# Mutating a minibinder against an HxlR-type helix-turn-helix protein

The target is an HTH hxlR-type domain-containing protein: MTDEKEISGTCPVDRGLTRVGDRWSMLILRDVERGLTRYEQLRTSLGIAPNILSRRLAALAEAGLVEKRRYSQRPPRDEYLLTDAGRDFLPILMAIGAWGRKYNGAGALSRHLDIETGEVVRPVVVDANNGAPIGTRPLRLEYPD

The starting design is a 64-residue minibinder: MTEDEVDKEINELAMKVLAELSEENREQFLQEFNEKVFELKKSDLEEYKDKMFKFILDFWEKHR

Folding the sequences together gives this model.
């Protein structure tokens, strides 16, 4: 009897997108990382309608990327903090920003500076084995069994 | 109705109520609004819409 099972959900990009798959979710993570951790700060910064903001915050919390924490009891008020998984998404956001600057970069755009050197950060995605930027060496895709 | 149409209707009502509330009550409204969305996140669209409308209108009635 052959017990070979087709591996469901084998695309790692698809798995990442189940947790952060829309524009608002990514921009919320960006703003929380920047210190905009409270509902009204996020609403004002994003220009986002209340129902959409609330639904995205609930989805991010369920996905384990933020946690809701009560910071005031009287009156009751909450803030949103990145989990480890949410914080680990930041390099991906910076790469998205680099791509967006390259192909849709007209006008004034924000940028990150290294606090110690003052230099503008230039995000690239590299192969950790050799430091080579992705796209500069020949690659093949290997499917699981 | 689509999810976008439901979102639009809820947001239009919420924004009308927000415009009529005192500054103090706006902060309370937004906190309770957000909590209600967290509570209702798994409802189907029609149930979600109906309960959000009820919340918004009940809040307005209580605080006008």
């Amino acid at each position: 009897m052959t017990d070979e099972k087709e591996i469901s959900g084998t695309c790692p990009v698809d798995r990442g997108l189940t947790r952060v798959g829309d524009r608002w979710s990514m921009l919320i993570l960006r703003d929380v990382e920047r210190g905009l951790t409270r509902y009204e700060q996020l609403r004002t910064s994003l220009g986002i309608a209340p129902n959409i903001l609330s639904r995205r915050l609930a989805a991010l919390a369920e996905a384990g990327l933020v946690e809701k924490r009560r910071y005031s009891q009287r009156p009751p008020r909450d803030e949103y903090l990145l989990t480890d998984a949410g914080r680990d998404f930041l390099p991906i956001l910076m790469a998205i920003g680099a791509w967006g600057r390259k192909y849709n970069g007209a006008g004034a755009l924000s940028r990150h500076l290294d606090i110690e050197t003052g230099e503008v950060v230039r995000p690239v995605v590299v192969d950790a084995n050799n430091g080579a930027p992705i796209g500069t060496r020949p690659l093949r895709l290997e499917y699981p069994d | 109705m689509t999810e976008d149409e439901v979102d639009k209707e809820i947001n239009e009502l919420a924004m009308k109520v927000l415009a009529e509330l005192s500054e103090e009550n706006r902060e309370q409204f937004l906190q309770e609004f957000n909590e209600k969305v967290f509570e209702l996140k798994k409802s189907d669209l029609e149930e979600y819409k109906d309960k959000m409308f009820k919340f918004i209108l009940d809040f307005w009635e209580k605080h006008r």

The site spans a helical surface of the target, including Y39, P50, N51, S54 and R55, and neighbouring strands that carry K68, R70, R77, D78 and Y80. The binder's helix 1 lies against the region around target N51, helix 2 reaches across to the strands, and the following loop and helix 3 add further contacts.

All structures and binding effects here come from computation, not measurement. Each round mutates the reference, meaning the best binder so far, beginning with the starting design.

## Round 1: E3Q+N34A

Binder E3, in helix 1, forms a salt bridge with target R55, while N34, in helix 2, rests on target Y39 and hydrogen-bonds to S54 and Y80. The mutations are predicted to make the design bind worse. No reliable pose emerges. Lost polar contacts may be responsible, but the two changes cannot be separated.

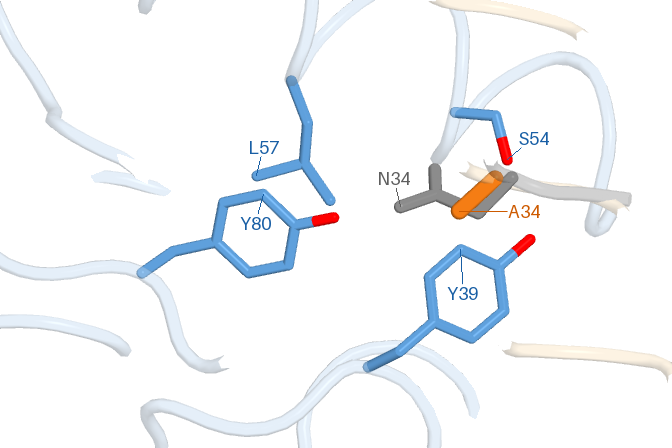
N34A near target Y39, S54, L57 and Y80, with the old side chain gray, the new one orange and target residues blue. Only one of the repeated predictions is pictured each time, with dashes for its possible hydrogen bonds; the text goes by what most predictions agree on, which may be fewer bonds.

## Round 2: N11M

N11, in binder helix 1, touches target A49 and N51 and hydrogen-bonds to the N51 backbone. The variant is computed to bind more weakly than the reference. Its placement is uncertain, but methionine cannot replace that hydrogen bond, which suggests this spot needs a polar group.

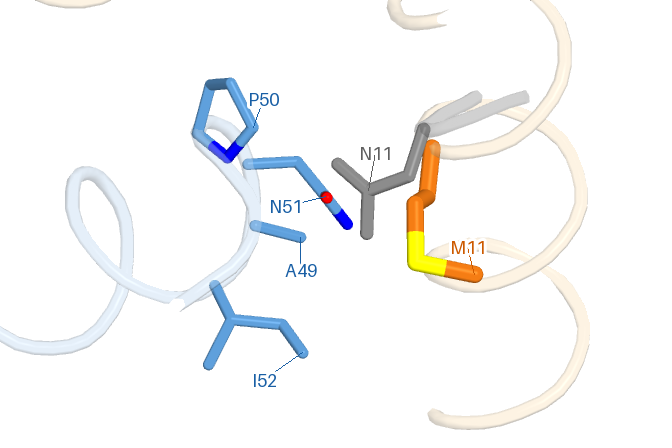
N11M beside target A49, P50, N51 and I52.

## Round 3: L30K

L30, in binder helix 2, lies against target Y39 and P50. L30K is a large predicted loss for binding. The model settles on no clear arrangement, plausibly because a charged amine is costly to bury against those two rings.

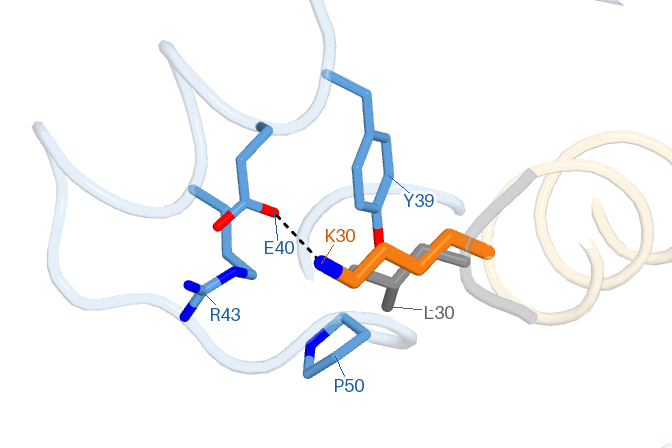
L30K with target Y39, E40, R43 and P50.

## Round 4: E3H+I10M+F33Y

Binder E3 pairs with target R55, I10 touches target N51, and F33 covers target P50 and N51. Assessed against the target, the variant is expected to bind less strongly than the reference. There is no dependable pose to inspect, so the cause could be a lost charge pair, crowding around target N51, or both.

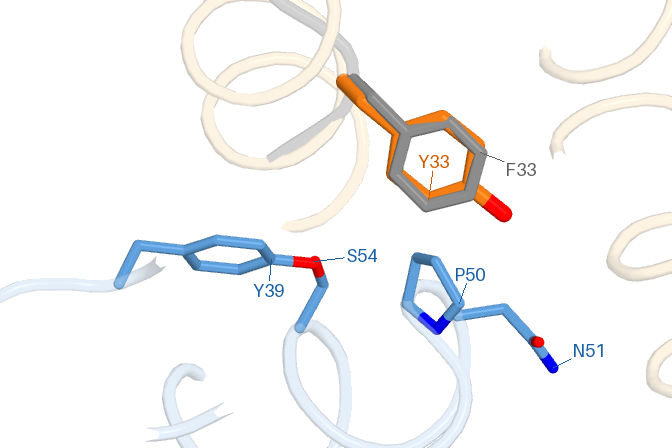
F33Y among target Y39, P50, N51 and S54.

## Round 5: E27R+K42E

Binder E27, in helix 2, makes a salt bridge with target R77, and K42, in the loop, makes one with target E62. Modelled in the complex, this variant seems a weaker binder. Its geometry is unresolved, though each reversal would turn an attraction into a repulsion.

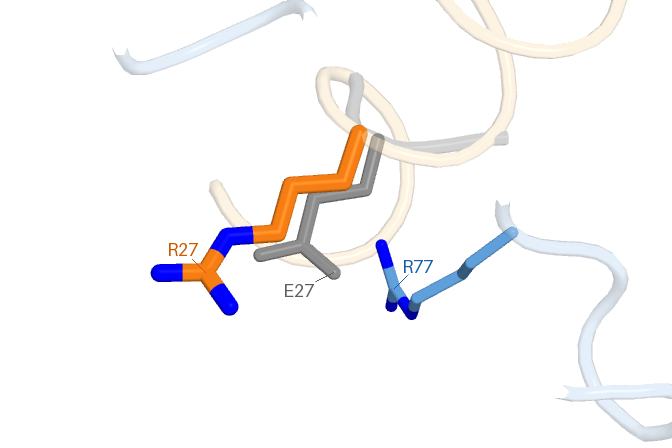
E27R next to target R77.

## Round 6: K8E+N34V

Binder K8, in helix 1, has no steady target contact, whereas N34 meets target Y39, S54 and Y80. What this pair does is boost predicted binding, and it becomes the reference.

V34 gives up the hydrogen bonds and packs against target Y39 and S54. Binder L30 now reaches target R43, and Q31 adds contacts with target R77 and the D78 backbone. A compact hydrophobe may suit position 34, filling space that alanine could not, although K8E could also contribute.

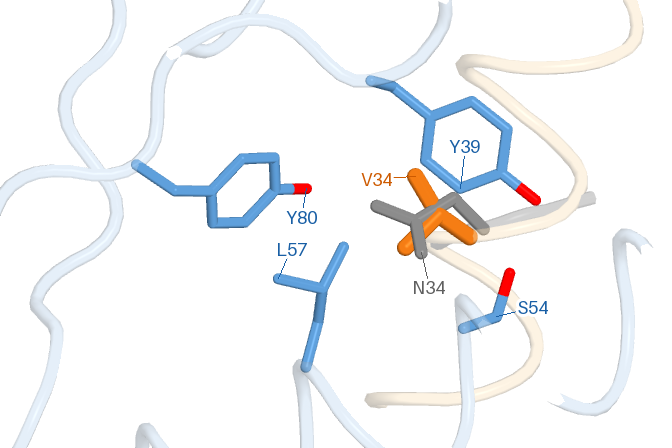
N34V with target Y39, S54, L57 and Y80.

## Round 7: I10W

I10, in binder helix 1, leans on target N51. Tryptophan here makes the design bind far worse in the prediction. No trustworthy pose results, and I suspect the indole is too large to fit against the target.

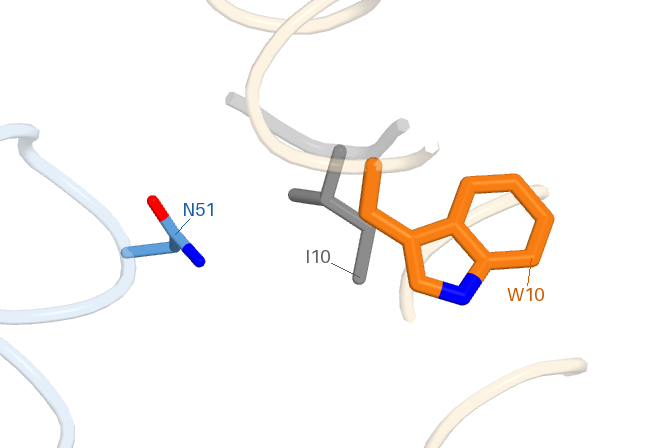
I10W beside target N51.

## Round 8: E12K+A14V+L18E

All three positions lie in binder helix 1, and none touches the target consistently. This variant is computed to bind far more strongly than the reference and takes its place.

V14 sits against target P50, and E18 forms a salt bridge with target R43, despite lying near target E40. K12 still makes no steady contact. Binder R26 now pairs with target E40, close to R43, and binder D7 touches target I52. Meanwhile binder M15 and L30 lose their packing with target P50, and L30 also eases off R43. New packing and complementary charges probably explain the gain, but no single mutation can claim it.

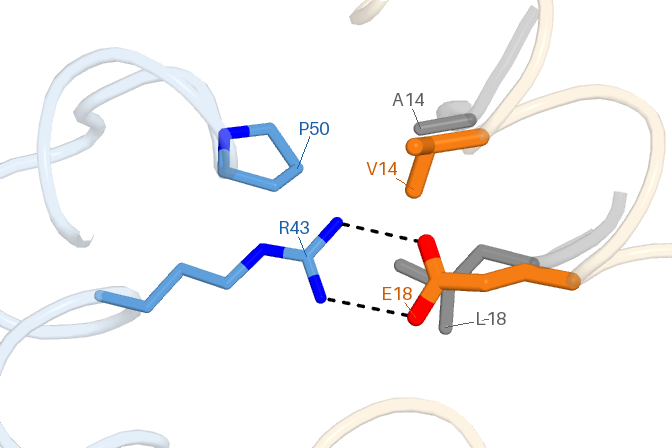
L18E and A14V with target R43 and P50.

## Round 9: E35M

E35, in binder helix 2, bridges to target R70 but also sits near the acidic D78. E35M is a predicted loss for binding. Methionine only grazes target K68, R70 and D78, so the salt bridge was apparently worth more than relief from the repulsion.

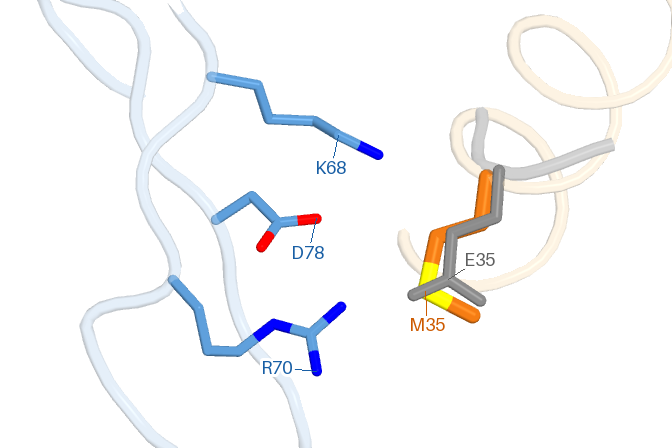
E35M near target K68, R70 and D78.

## Round 10: R26A+L30I+F33Y

In binder helix 2, R26 pairs with target E40, L30 brushes target Y39, E40 and R43, and F33 covers target P50 and N51. The variant is expected to bind far less strongly than the reference. It cannot be placed reliably. The missing salt bridge, altered branching and added hydroxyl are all possible causes.

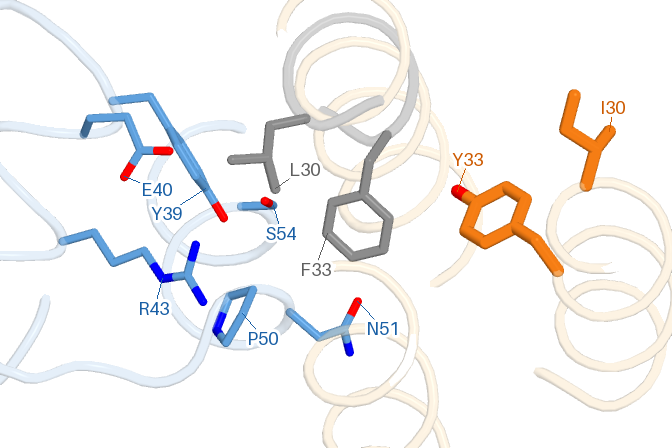
F33Y and L30I, laid onto the earlier design's pose, with target Y39, E40, R43, P50, N51 and S54.

## Round 11: L30N+E35P+F38R

Binder L30 lightly touches the target, E35 pairs with target R70, and F38 nestles among target L57, A58, A61, K68 and Y80. Modelled with the target, this variant appears a much weaker binder. No convincing complex forms. Proline probably disrupts helix 2, and arginine would bring charge into a largely nonpolar patch.

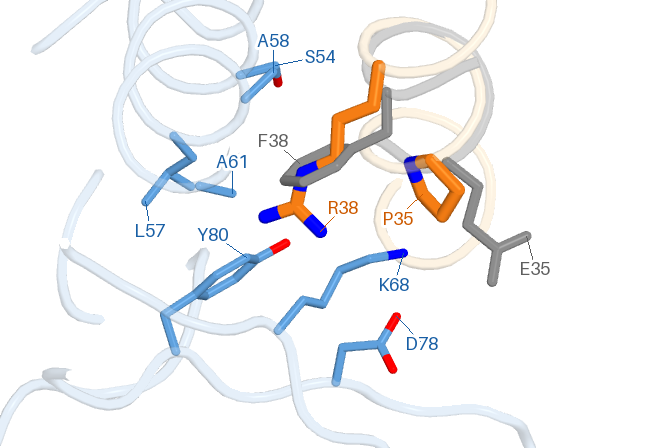
F38R and E35P, laid onto the earlier design's pose, with target S54, L57, A58, A61, K68, D78 and Y80.

## Round 12: D7E+E27D

Binder D7 hydrogen-bonds to target N51, touches I52 and bridges to R55, while binder E27 pairs with target R77. These swaps leave predicted binding about as it was, so the reference stays.

E7 keeps the bond to target N51 and trades the R55 bridge for a hydrogen bond to the I52 backbone. D27 scarcely reaches target R77, binder R26 loses target E40, and binder N11 gains contact with target P50. The gains and losses may roughly cancel.

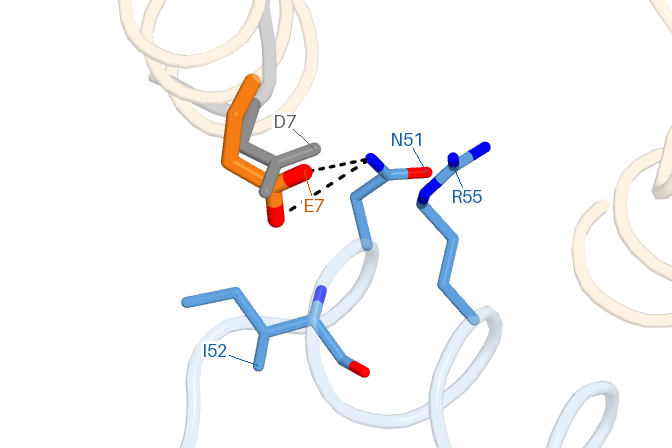
D7E with target N51, I52 and R55.

## Round 13: F33W+V37L

In binder helix 2, F33 lies over target P50 and N51, and V37 over target S54 and R55. Enlarging both is predicted to make binding far worse. The pose is undetermined, but extra bulk in the middle of the interface could hold the helices apart.

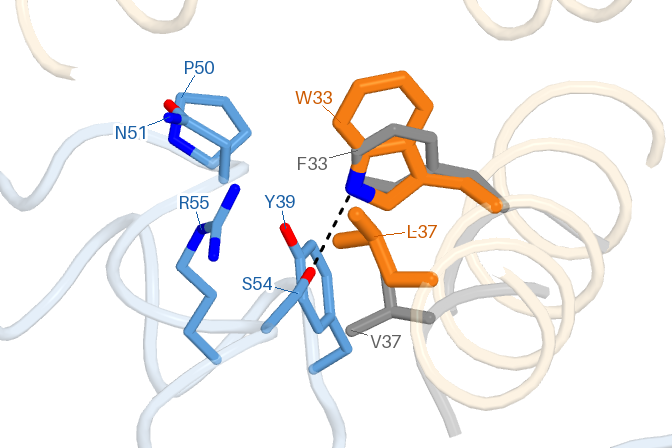
F33W and V37L against target Y39, P50, N51, S54 and R55.

## Round 14: D7N+Q31R

Binder D7 engages target N51, I52 and R55, while Q31 rests on target P76 and hydrogen-bonds to D78. The variant is computed to bind more weakly than the reference. N7 holds target R55 by a hydrogen bond in place of the salt bridge. R31 exchanges the bond to target D78 for one to the P76 backbone and approaches the positive R70. Poorer charge matching at either position could explain the result.

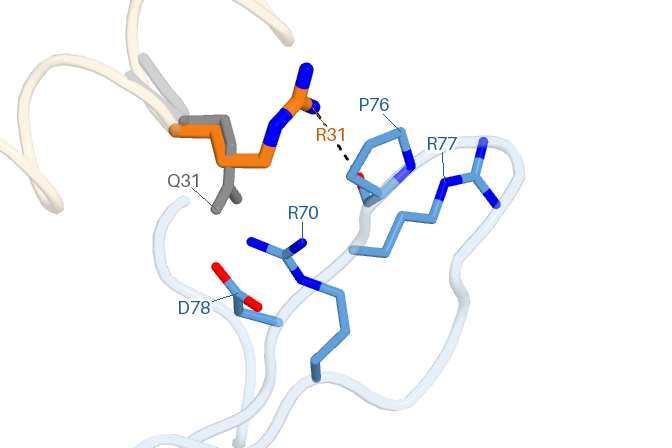
Q31R near target R70, P76, R77 and D78.

## Round 15: Q31E+F38V

Binder Q31 bonds to target D78, and F38 fills the patch between target L57, A58, A61, K68 and Y80. The pair is a large predicted loss for binding. Lacking a credible pose, I can only infer that glutamate repels target D78, that valine underfills the patch, or both.

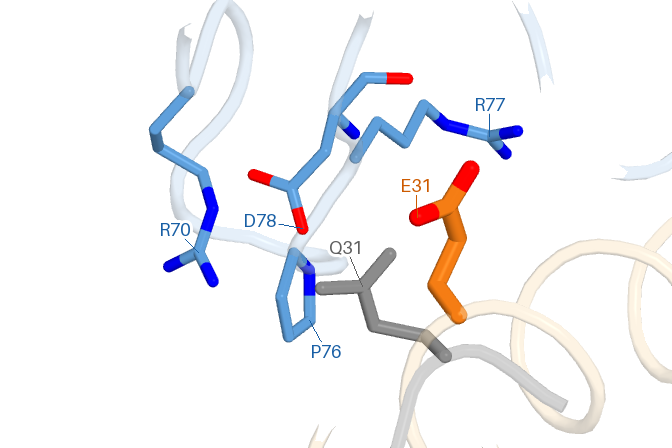
Q31E near target R70, P76, R77 and D78.

## Round 16: D7N+F38Y

Binder D7 contacts target N51, I52 and R55, and F38 spans the patch between the target's helix and strands. This variant is expected to bind far less strongly than the reference.

N7 keeps only target N51, and Y38 only target A58. Binder N11 also loses target N51, and K41 its bridge to target E62. D7N came with a smaller loss in round 14, hinting that the tyrosine hydroxyl fits poorly, though neither mutation is tested alone.

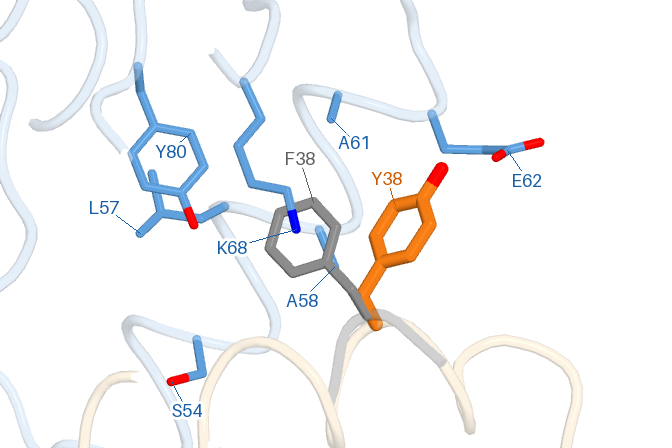
F38Y with target S54, L57, A58, A61, E62, K68 and Y80.

## Round 17: N11D

Binder N11 touches target A49 and N51 and bonds to the N51 backbone. Modelled in the complex, the variant seems a stronger binder, and it becomes the reference.

D11 hydrogen-bonds to the backbones of both target N51 and I52 and adds contact with P50, while binder M15 reaches target A49. The carboxylate probably caps the exposed amides at the start of this target helix, something methionine could not do in round 2.

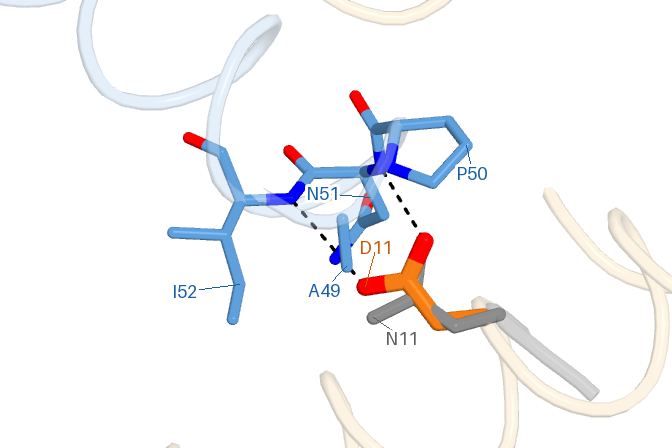
N11D beside target A49, P50, N51 and I52.

## What the target wants

The best design carries K8E+N11D+E12K+A14V+L18E+N34V and is predicted to bind far better than the start, with a confidently modelled interface.

Its sequence is: MTEDEVDEEIDKLVMKVEAELSEENREQFLQEFVEKVFELKKSDLEEYKDKMFKFILDFWEKHR

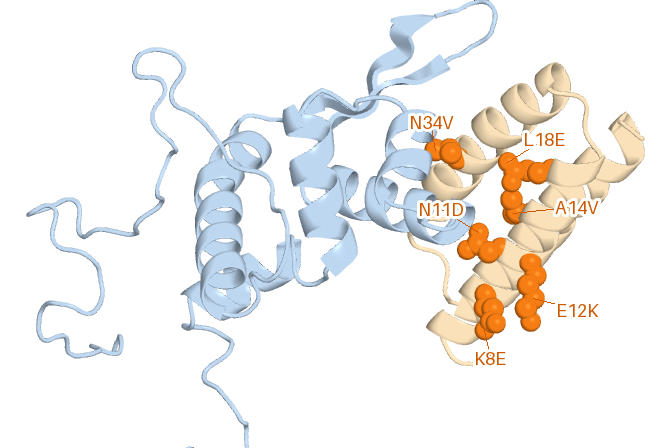
The final complex, with the target pale blue, the binder pale orange and side chains that differ from the start as orange spheres.

The predictions favor a close fit around the target helix beginning at P50. On the binder, that means aspartate at 11 for the backbone amides, an acid at 7, and moderately sized hydrophobes at 10, 14, 34 and 37. Binder F33 covers target N51 and S54, and F38 occupies the patch by target L57 and Y80. Leucine remains preferred at binder position 30, although its contacts become light.

Around this core, the predictions favor complementary polar groups: binder E3 with target R55, E18 with target R43, R26 with target E40, E27 with target R77, Q31 with target D78, E35 with target R70, and K41 and K42 with target E62.

The clearest things to avoid in the binder, each modelled alone, are tryptophan at 10, methionine at 11 or 35, and lysine at 30. Combined mutations argue more tentatively against enlarging 33 or 37, replacing F38, reversing paired charges, or putting proline in helix 2.